A binding site made largely of loops poses a problem of both polarity and shape: exposed backbone groups need hydrogen-bond partners to replace water, while the aromatic and aliphatic side chains among them offer uneven surfaces to cover. Here such a site lay on a glutaredoxin family protein from Bacillota, and the binder was a nanobody.

Target sequence: MVQLKKVVVYSADYCGFCTKTKEWLTKQKVPFTVLDVTKPEIQDEFIKYNVQGIPLTLITDEKTGQTEQVIGYNLEKLAAALF

Starting nanobody: EVQLVESGGGLVQPGGSLRLSCAASGFTFSSYTMGWFRQAPGQEREFVALISSDGGDTDYSDSARGRFTISRDNAKNTVYLQMNSLKPEDTGVYFCAAAEEGVFPVPGFSGYWGQGTQVTVSS

This is the structural model for those sequences.
């Protein structure tokens, strides 16, 4: 009911901004999947987005199939994409 | 165009100290995350320290925590790494890195990088 969005976060454990993003999503009760960019198969996927770094949050509207990208720790853009 | 120029490297004895500097141009420095990475011969480039655009958040690798301090002077467009209690395992080329606010650069794939400055810790 609350959300028809699929959320994926490309992340690494040493990344403080990634930790902050995941903590905020948890606080907002938004379910998400973490993809660890230190794993080779995940890194190969990550580089295809051609972004400046992590975290990379992909938010897909399950009704339309459209995906928004939020690059970095950016709560304003995350909230706008989710809510 | 973005330019990052590191300086302050050199030869130092174990237990010694060095202060690295990275002068930045080509972007609005006060809006960028800055960091330091290092690479020893035959090793991958590894994270050392990161500082948020306003200096309010810092992040350190386990090996750097307690010995190294990252700082920045937004008026001088410069980021610093104070390295104390240096050990032979700290030997390597130290690279300055930059990414947009809230972004953690990924070596080899993203971010802006300097040419590096050599740090050698040897008795």
């Amino acid at each position: 009911m609350v959300q028809l969005k699929k959320v994926v976060v490309y992340s690494a454990d040493y990344c403080g901004f990634c930790t902050k993003t995941k903590e905020w999503l948890t606080k907002q009760k938004v379910p998400f999947t973490v993809l660890d960019v230190t794993k080779p198969e995940i890194q190969d996927e990550f580089i295809k987005y051609n972004v400046q770094g992590i975290p990379l949050t992909l938010i897909t509207d399950e009704k339309t199939g459209q995906t928004e990208q939020v690059i970095g720790y950016n709560l304003e853009k995350l909230a706008a994409a989710l809510f | 165009e973005v330019q990052l120029v590191e300086s302050g490297g050199g030869l130092v004895q174990p237990g010694g100290s060095l202060r690295l500097s990275c002068a930045a141009s080509g972007f609005t420095f006060s809006s960028y995350t800055m960091g330091w990475f290092r690479q020893a011969p035959g090793q991958e480039r590894e994270f050392v320290a990161l500082i948020s655009s306003d200096g309010g958040d810092t992040d350190y690798s386990d090996s750097a925590r307690g010995r190294f301090t990252i700082s920045r002077d937004n008026a001088k467009n410069t980021v610093y790494l104070q390295m104390n209690s240096l050990k032979p395992e700290d030997t390597g080329v130290y690279f300055c890195a930059a990414a947009e606010e809230g972004v953690f650069p990924v070596p080899g794939f993203s971010g802006y990088w300097g040419q590096g400055t050599q740090v050698t810790v040897s008795s």

Every structure and outcome described here was computed, and none was measured. Residues are numbered sequentially along each chain, without an antibody numbering scheme. Each step was made on the baseline, the best design up to that point, and compared with it.

The first step, V103F in the binder's CDR3, came out far behind in the prediction. Valine had rested against target residues Q52, G53 and I71, whereas the phenylalanine variant could not be placed reliably. The ring was probably too large for that space.

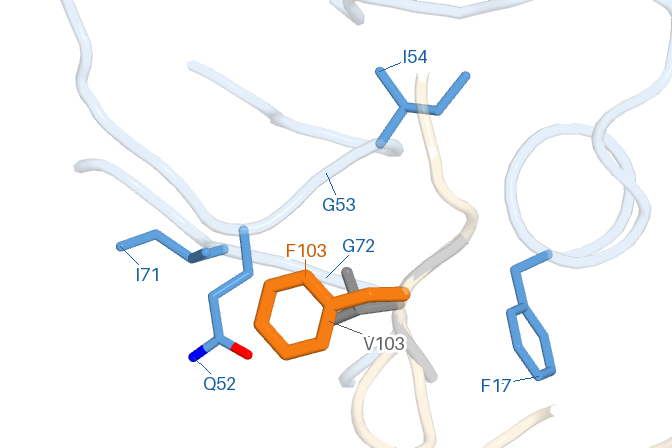
V103F is shown with the old side chain in gray, the new one in orange, and target residues including Q52, G53 and I71 in blue. In every panel, a dashed line is a polar contact in that particular model; the text counts only contacts that most of the models share.

G102I, one position earlier, was computed to be strongly unfavorable. Glycine had formed a backbone-to-backbone hydrogen bond with the target's Y73, and with isoleucine no dependable binding mode emerged. Branching close to the main chain may have hindered that pairing.

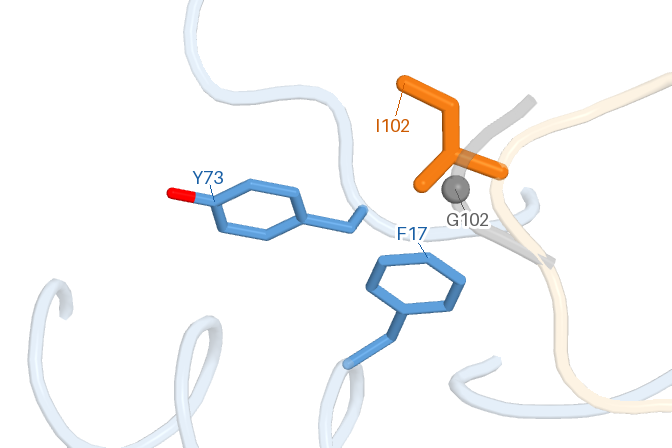
G102I is shown beside target residues F17 and Y73.

In CDR1, T33S left predicted binding about the same and was not kept. Threonine had lain against the target's F17, which serine, a methyl group smaller, only grazed. The binder's V103 also lost contact with target I71, so neither contact seemed decisive here.

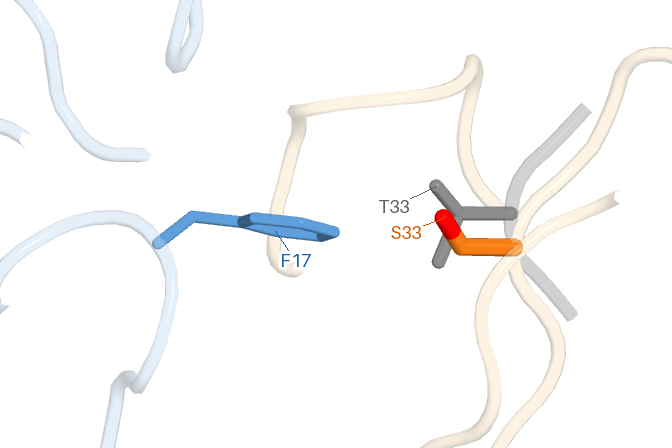
T33S appears next to the target's F17.

With G102L, the modelled interaction became much weaker. Glycine's backbone bond to target Y73 again gave way to an uncertain complex, suggesting that moving the branch one carbon outward did not relieve the difficulty.

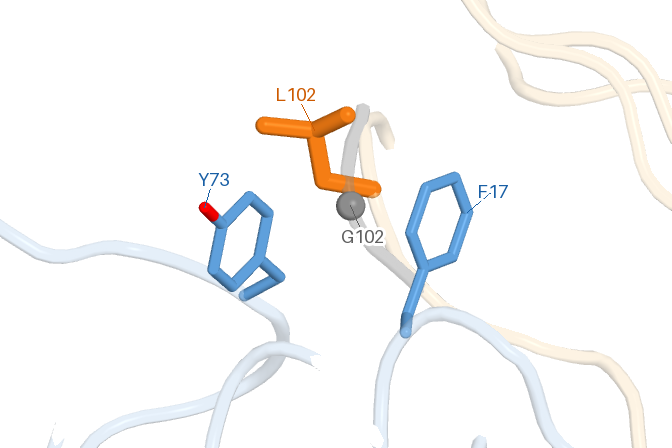
G102L is drawn with target residues F17 and Y73.

D57M in CDR2 was computed to be roughly neutral, and the baseline stood. Aspartate's salt bridge to target K20 was exchanged for methionine's packing against target G16, F17 and K20. The nonpolar contact may have compensated for the lost charge pair.

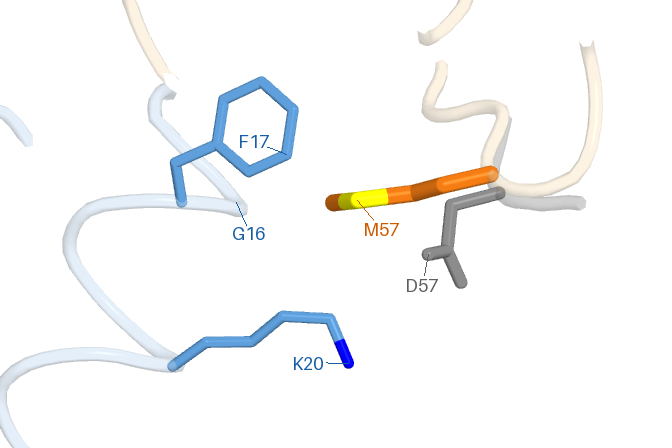
D57M is shown among target residues G16, F17 and K20.

S110Y in CDR3 came out level in the prediction and was set aside. Serine had touched target Q52 and hydrogen-bonded to its backbone. Tyrosine leaned on target N50 instead, while the binder's F109 gained contact with target F46, apparently an even trade.

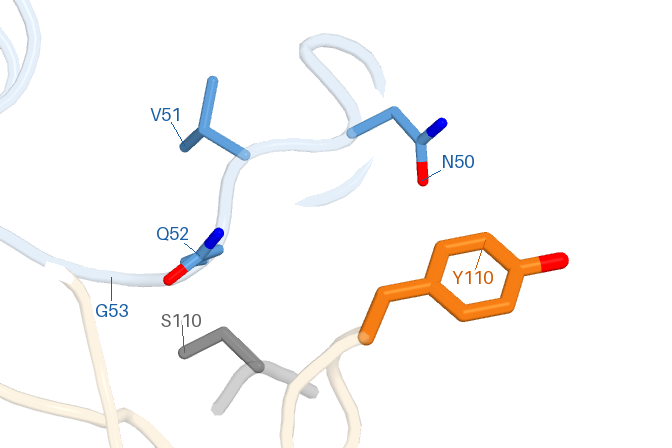
S110Y appears alongside target residues N50, V51, Q52 and G53.

G102T was predicted to diminish binding, though less severely than isoleucine or leucine there. No reliable arrangement replaced the one in which glycine had bonded to target Y73. Threonine is also branched, so it may have posed a milder form of the same problem.

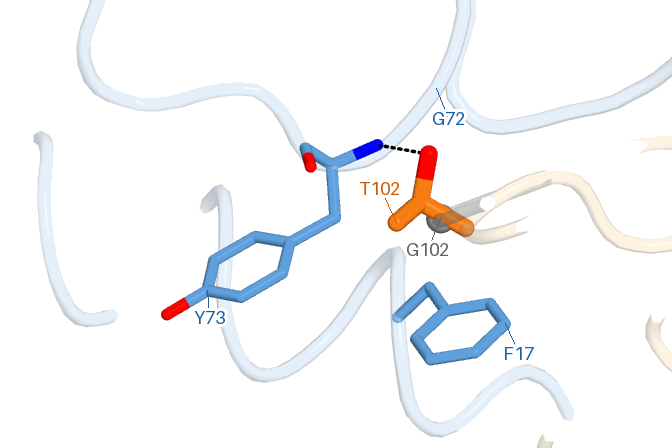
G102T is drawn near target residues F17, G72 and Y73.

The next step combined D57I, G102K and F109G, and came out far ahead in the prediction. I57 gave up the salt bridge to target K20 and settled against target F17. K102 preserved the backbone bond to target Y73 and added contact with both F17 and Y73, plausibly because an unbranched, flexible chain can lie along aromatic rings. Where F109 had covered target Q43 and I47, glycine only skimmed I47, V51 and Q52.

Nearby, the backbone of binder P107 gained a hydrogen bond to target Q43. The binder's S110 shifted its packing from target Q52 to N50 and bonded to the N50 backbone. Removing the ring may have let CDR3 resettle, but no single substitution could be credited. All three entered the baseline.

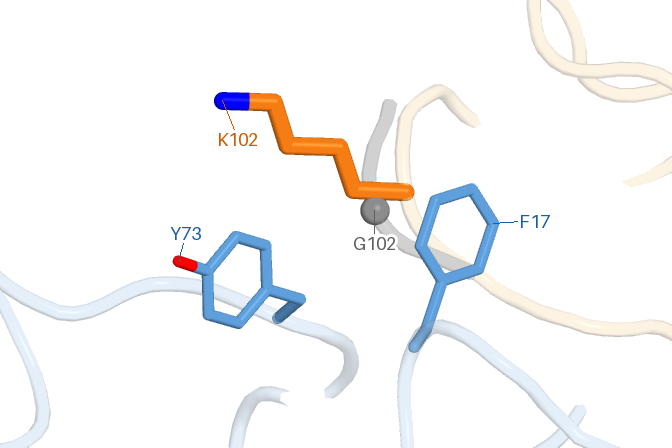
G102K is shown with target residues F17 and Y73.

V103I was predicted to boost binding and was carried forward. Isoleucine met the same target residues as valine, Q52, G53 and I71, so the contacts alone did not explain the gain. Its extra carbon may have filled the space better while preserving valine's branch at the beta carbon.

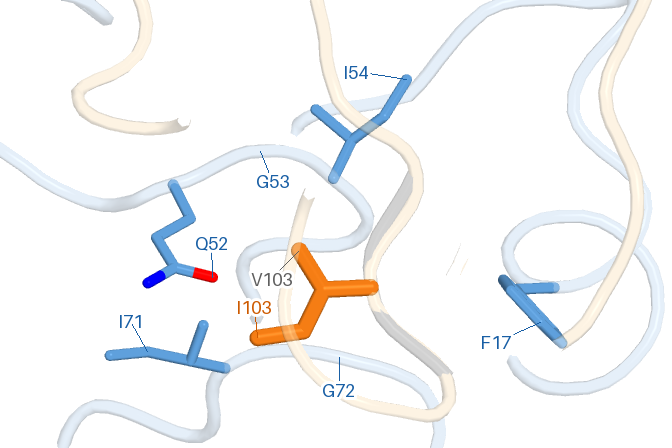
V103I appears with target residues including Q52, G53 and I71.

I103L made the modelled interaction far weaker. Leucine kept target G53 and I71 but left Q52 for I54 and G72. The binder's V106 picked up target V37 and Q43, and its P107 lost the bond to Q43. Since leucine and isoleucine are isomers, shape was the likely cause, with the relocated branch displacing the loop.

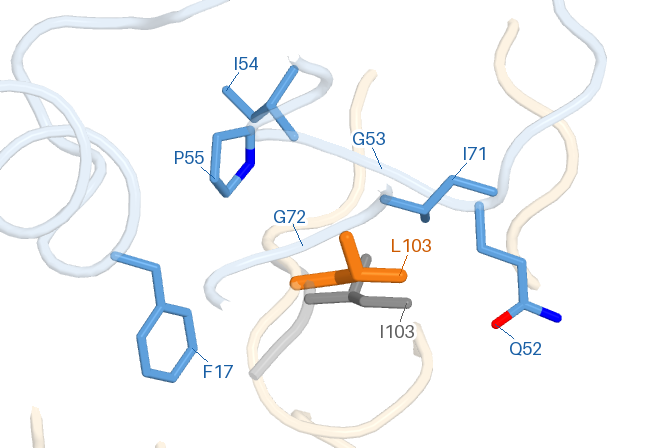
I103L is drawn amid target residues including Q52, G53, I54, I71 and G72.

Together, D59N in CDR2 and F104Y and P107G in CDR3 were computed to be highly unfavorable. N59 lost aspartate's hydrogen bond to the backbone of target G16 and only brushed Y14. Y104 retained target Y14, C15 and the backbone bond to I54, but its packing moved from I54 to F17. G107 still bonded to target Q43, though presumably with less rigidity than proline. Elsewhere, binder S110 lost bonds to the target backbone at V51 and Q52, and binder A99 parted from Q52. The decline could not be assigned to one substitution.

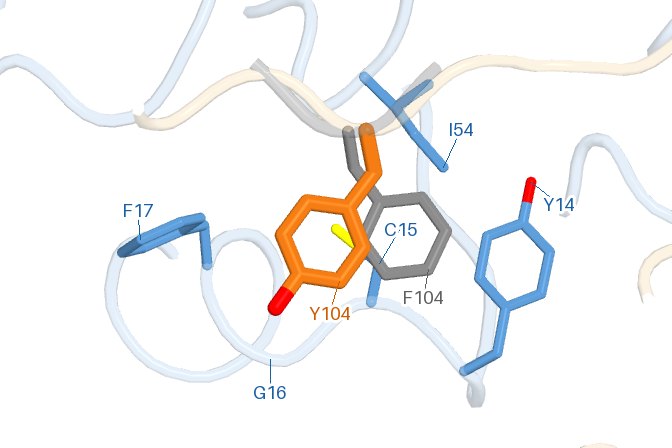
F104Y is shown with target residues Y14, C15, G16, F17 and I54.

K102R made little difference to predicted binding, so lysine stayed. Arginine reproduced the contacts with target F17 and Y73, including the backbone bond, consistent with either long, positively charged side chain suiting this position.

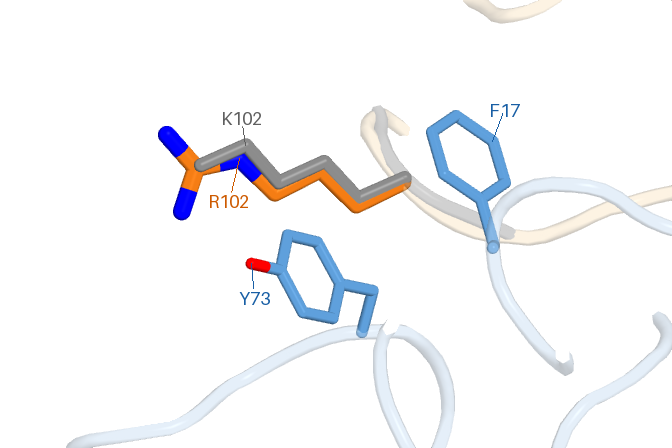
K102R appears beside target residues F17 and Y73.

A step joining K102D, G109L and S110K fell far behind in the prediction. D102 kept target F17 and the backbone bond to Y73 but no longer lay against that tyrosine. L109 reached target F46 and I47, while K110 touched N50 and V51 and kept a hydrogen bond only to N50. The binder's T33, L50 and S52 gained contact with target F17, but its V106 lost target F46 and its P107 lost target Q43. The added packing apparently could not offset these losses, although the individual effects remained unresolved.

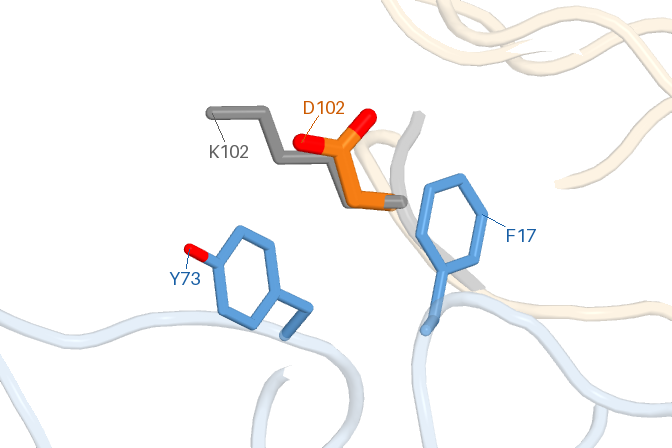
K102D is drawn with target residues F17 and Y73.

After D59E, the modelled interaction was essentially unchanged, and aspartate was retained. The longer acid still hydrogen-bonded to the backbone of target G16, and a new contact between binder V106 and target Y14 brought no evident benefit.

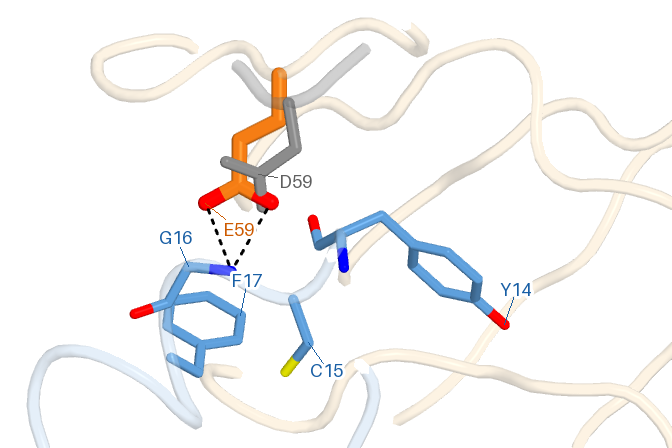
D59E is shown near target residues Y14, C15, G16 and F17.

P105G in CDR3 was predicted to diminish binding sharply. Proline had made only glancing contact with target Q52 and G53, yet the glycine variant yielded no trustworthy complex. Direct contacts did not account for this; proline may have held the loop in shape for its neighbors.

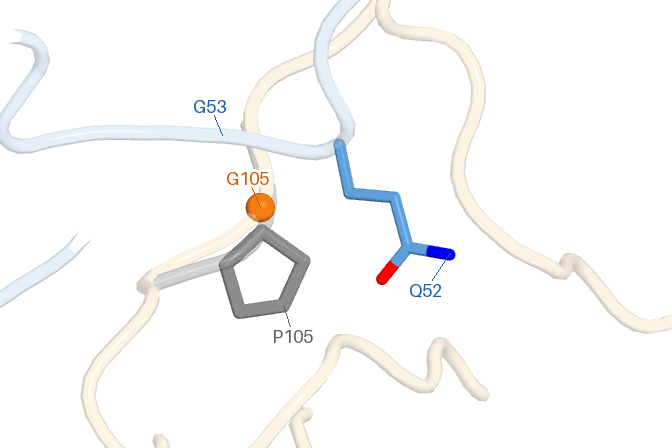
P105G appears with target residues Q52 and G53.

The combination of S52D, D59I and F104I came out behind in the prediction. In CDR2, D52 lost serine's faint contact with target F17, and I59 exchanged the bond to target G16 for packing on Y14. I104 kept target Y14, C15 and the backbone bond to I54, but its side chain met F17 in place of I54. Binder E100 and V106 gained hydrogen bonds to target Q52, and V106 reached target V37, while binder P107 lost its bond to target Q43. Any of the three substitutions could have contributed.

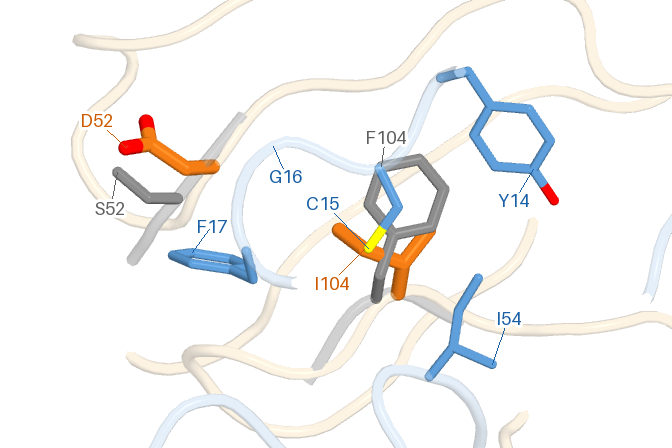
F104I and S52D are shown with target residues Y14, C15, G16, F17 and I54.

The best design overall carried D57I, G102K, V103I and F109G. It came out far ahead of the start in the prediction, with a confidently modelled interface.

Final nanobody: EVQLVESGGGLVQPGGSLRLSCAASGFTFSSYTMGWFRQAPGQEREFVALISSDGGITDYSDSARGRFTISRDNAKNTVYLQMNSLKPEDTGVYFCAAAEEKIFPVPGGSGYWGQGTQVTVSS

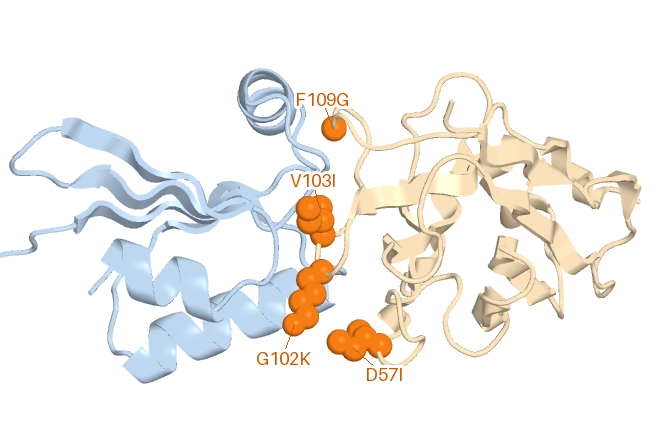
The whole final complex is shown with the target in pale blue, the binder in pale orange, and side chains that differ from the start as orange spheres.

Against this target, the predictions favored a CDR3 that paired with exposed backbone: binder K102 with target Y73, binder F104 with target I54, and binder S110 with the target stretch from N50 to Q52. Around those bonds, they favored lysine or arginine at 102 against target F17 and Y73, and isoleucine at 103 against target Q52, G53 and I71. The best binder also kept F104 on target Y14, C15 and I54, P105 as a likely brace, V106 on target F46 and I54, and P107 bonded to target Q43. Glycine at 109 belonged to the favored combination but was never tested alone.

The binder's other loops appeared more tolerant. Either acid at 59 could bond to target G16, and position 57 accepted a nonpolar side chain, with isoleucine resting on target K20 in the final model. The predictions argued against isoleucine, leucine or threonine at 102, phenylalanine or leucine at 103, glycine at 105, and combinations that gained packing at the expense of hydrogen bonds to the target's backbone.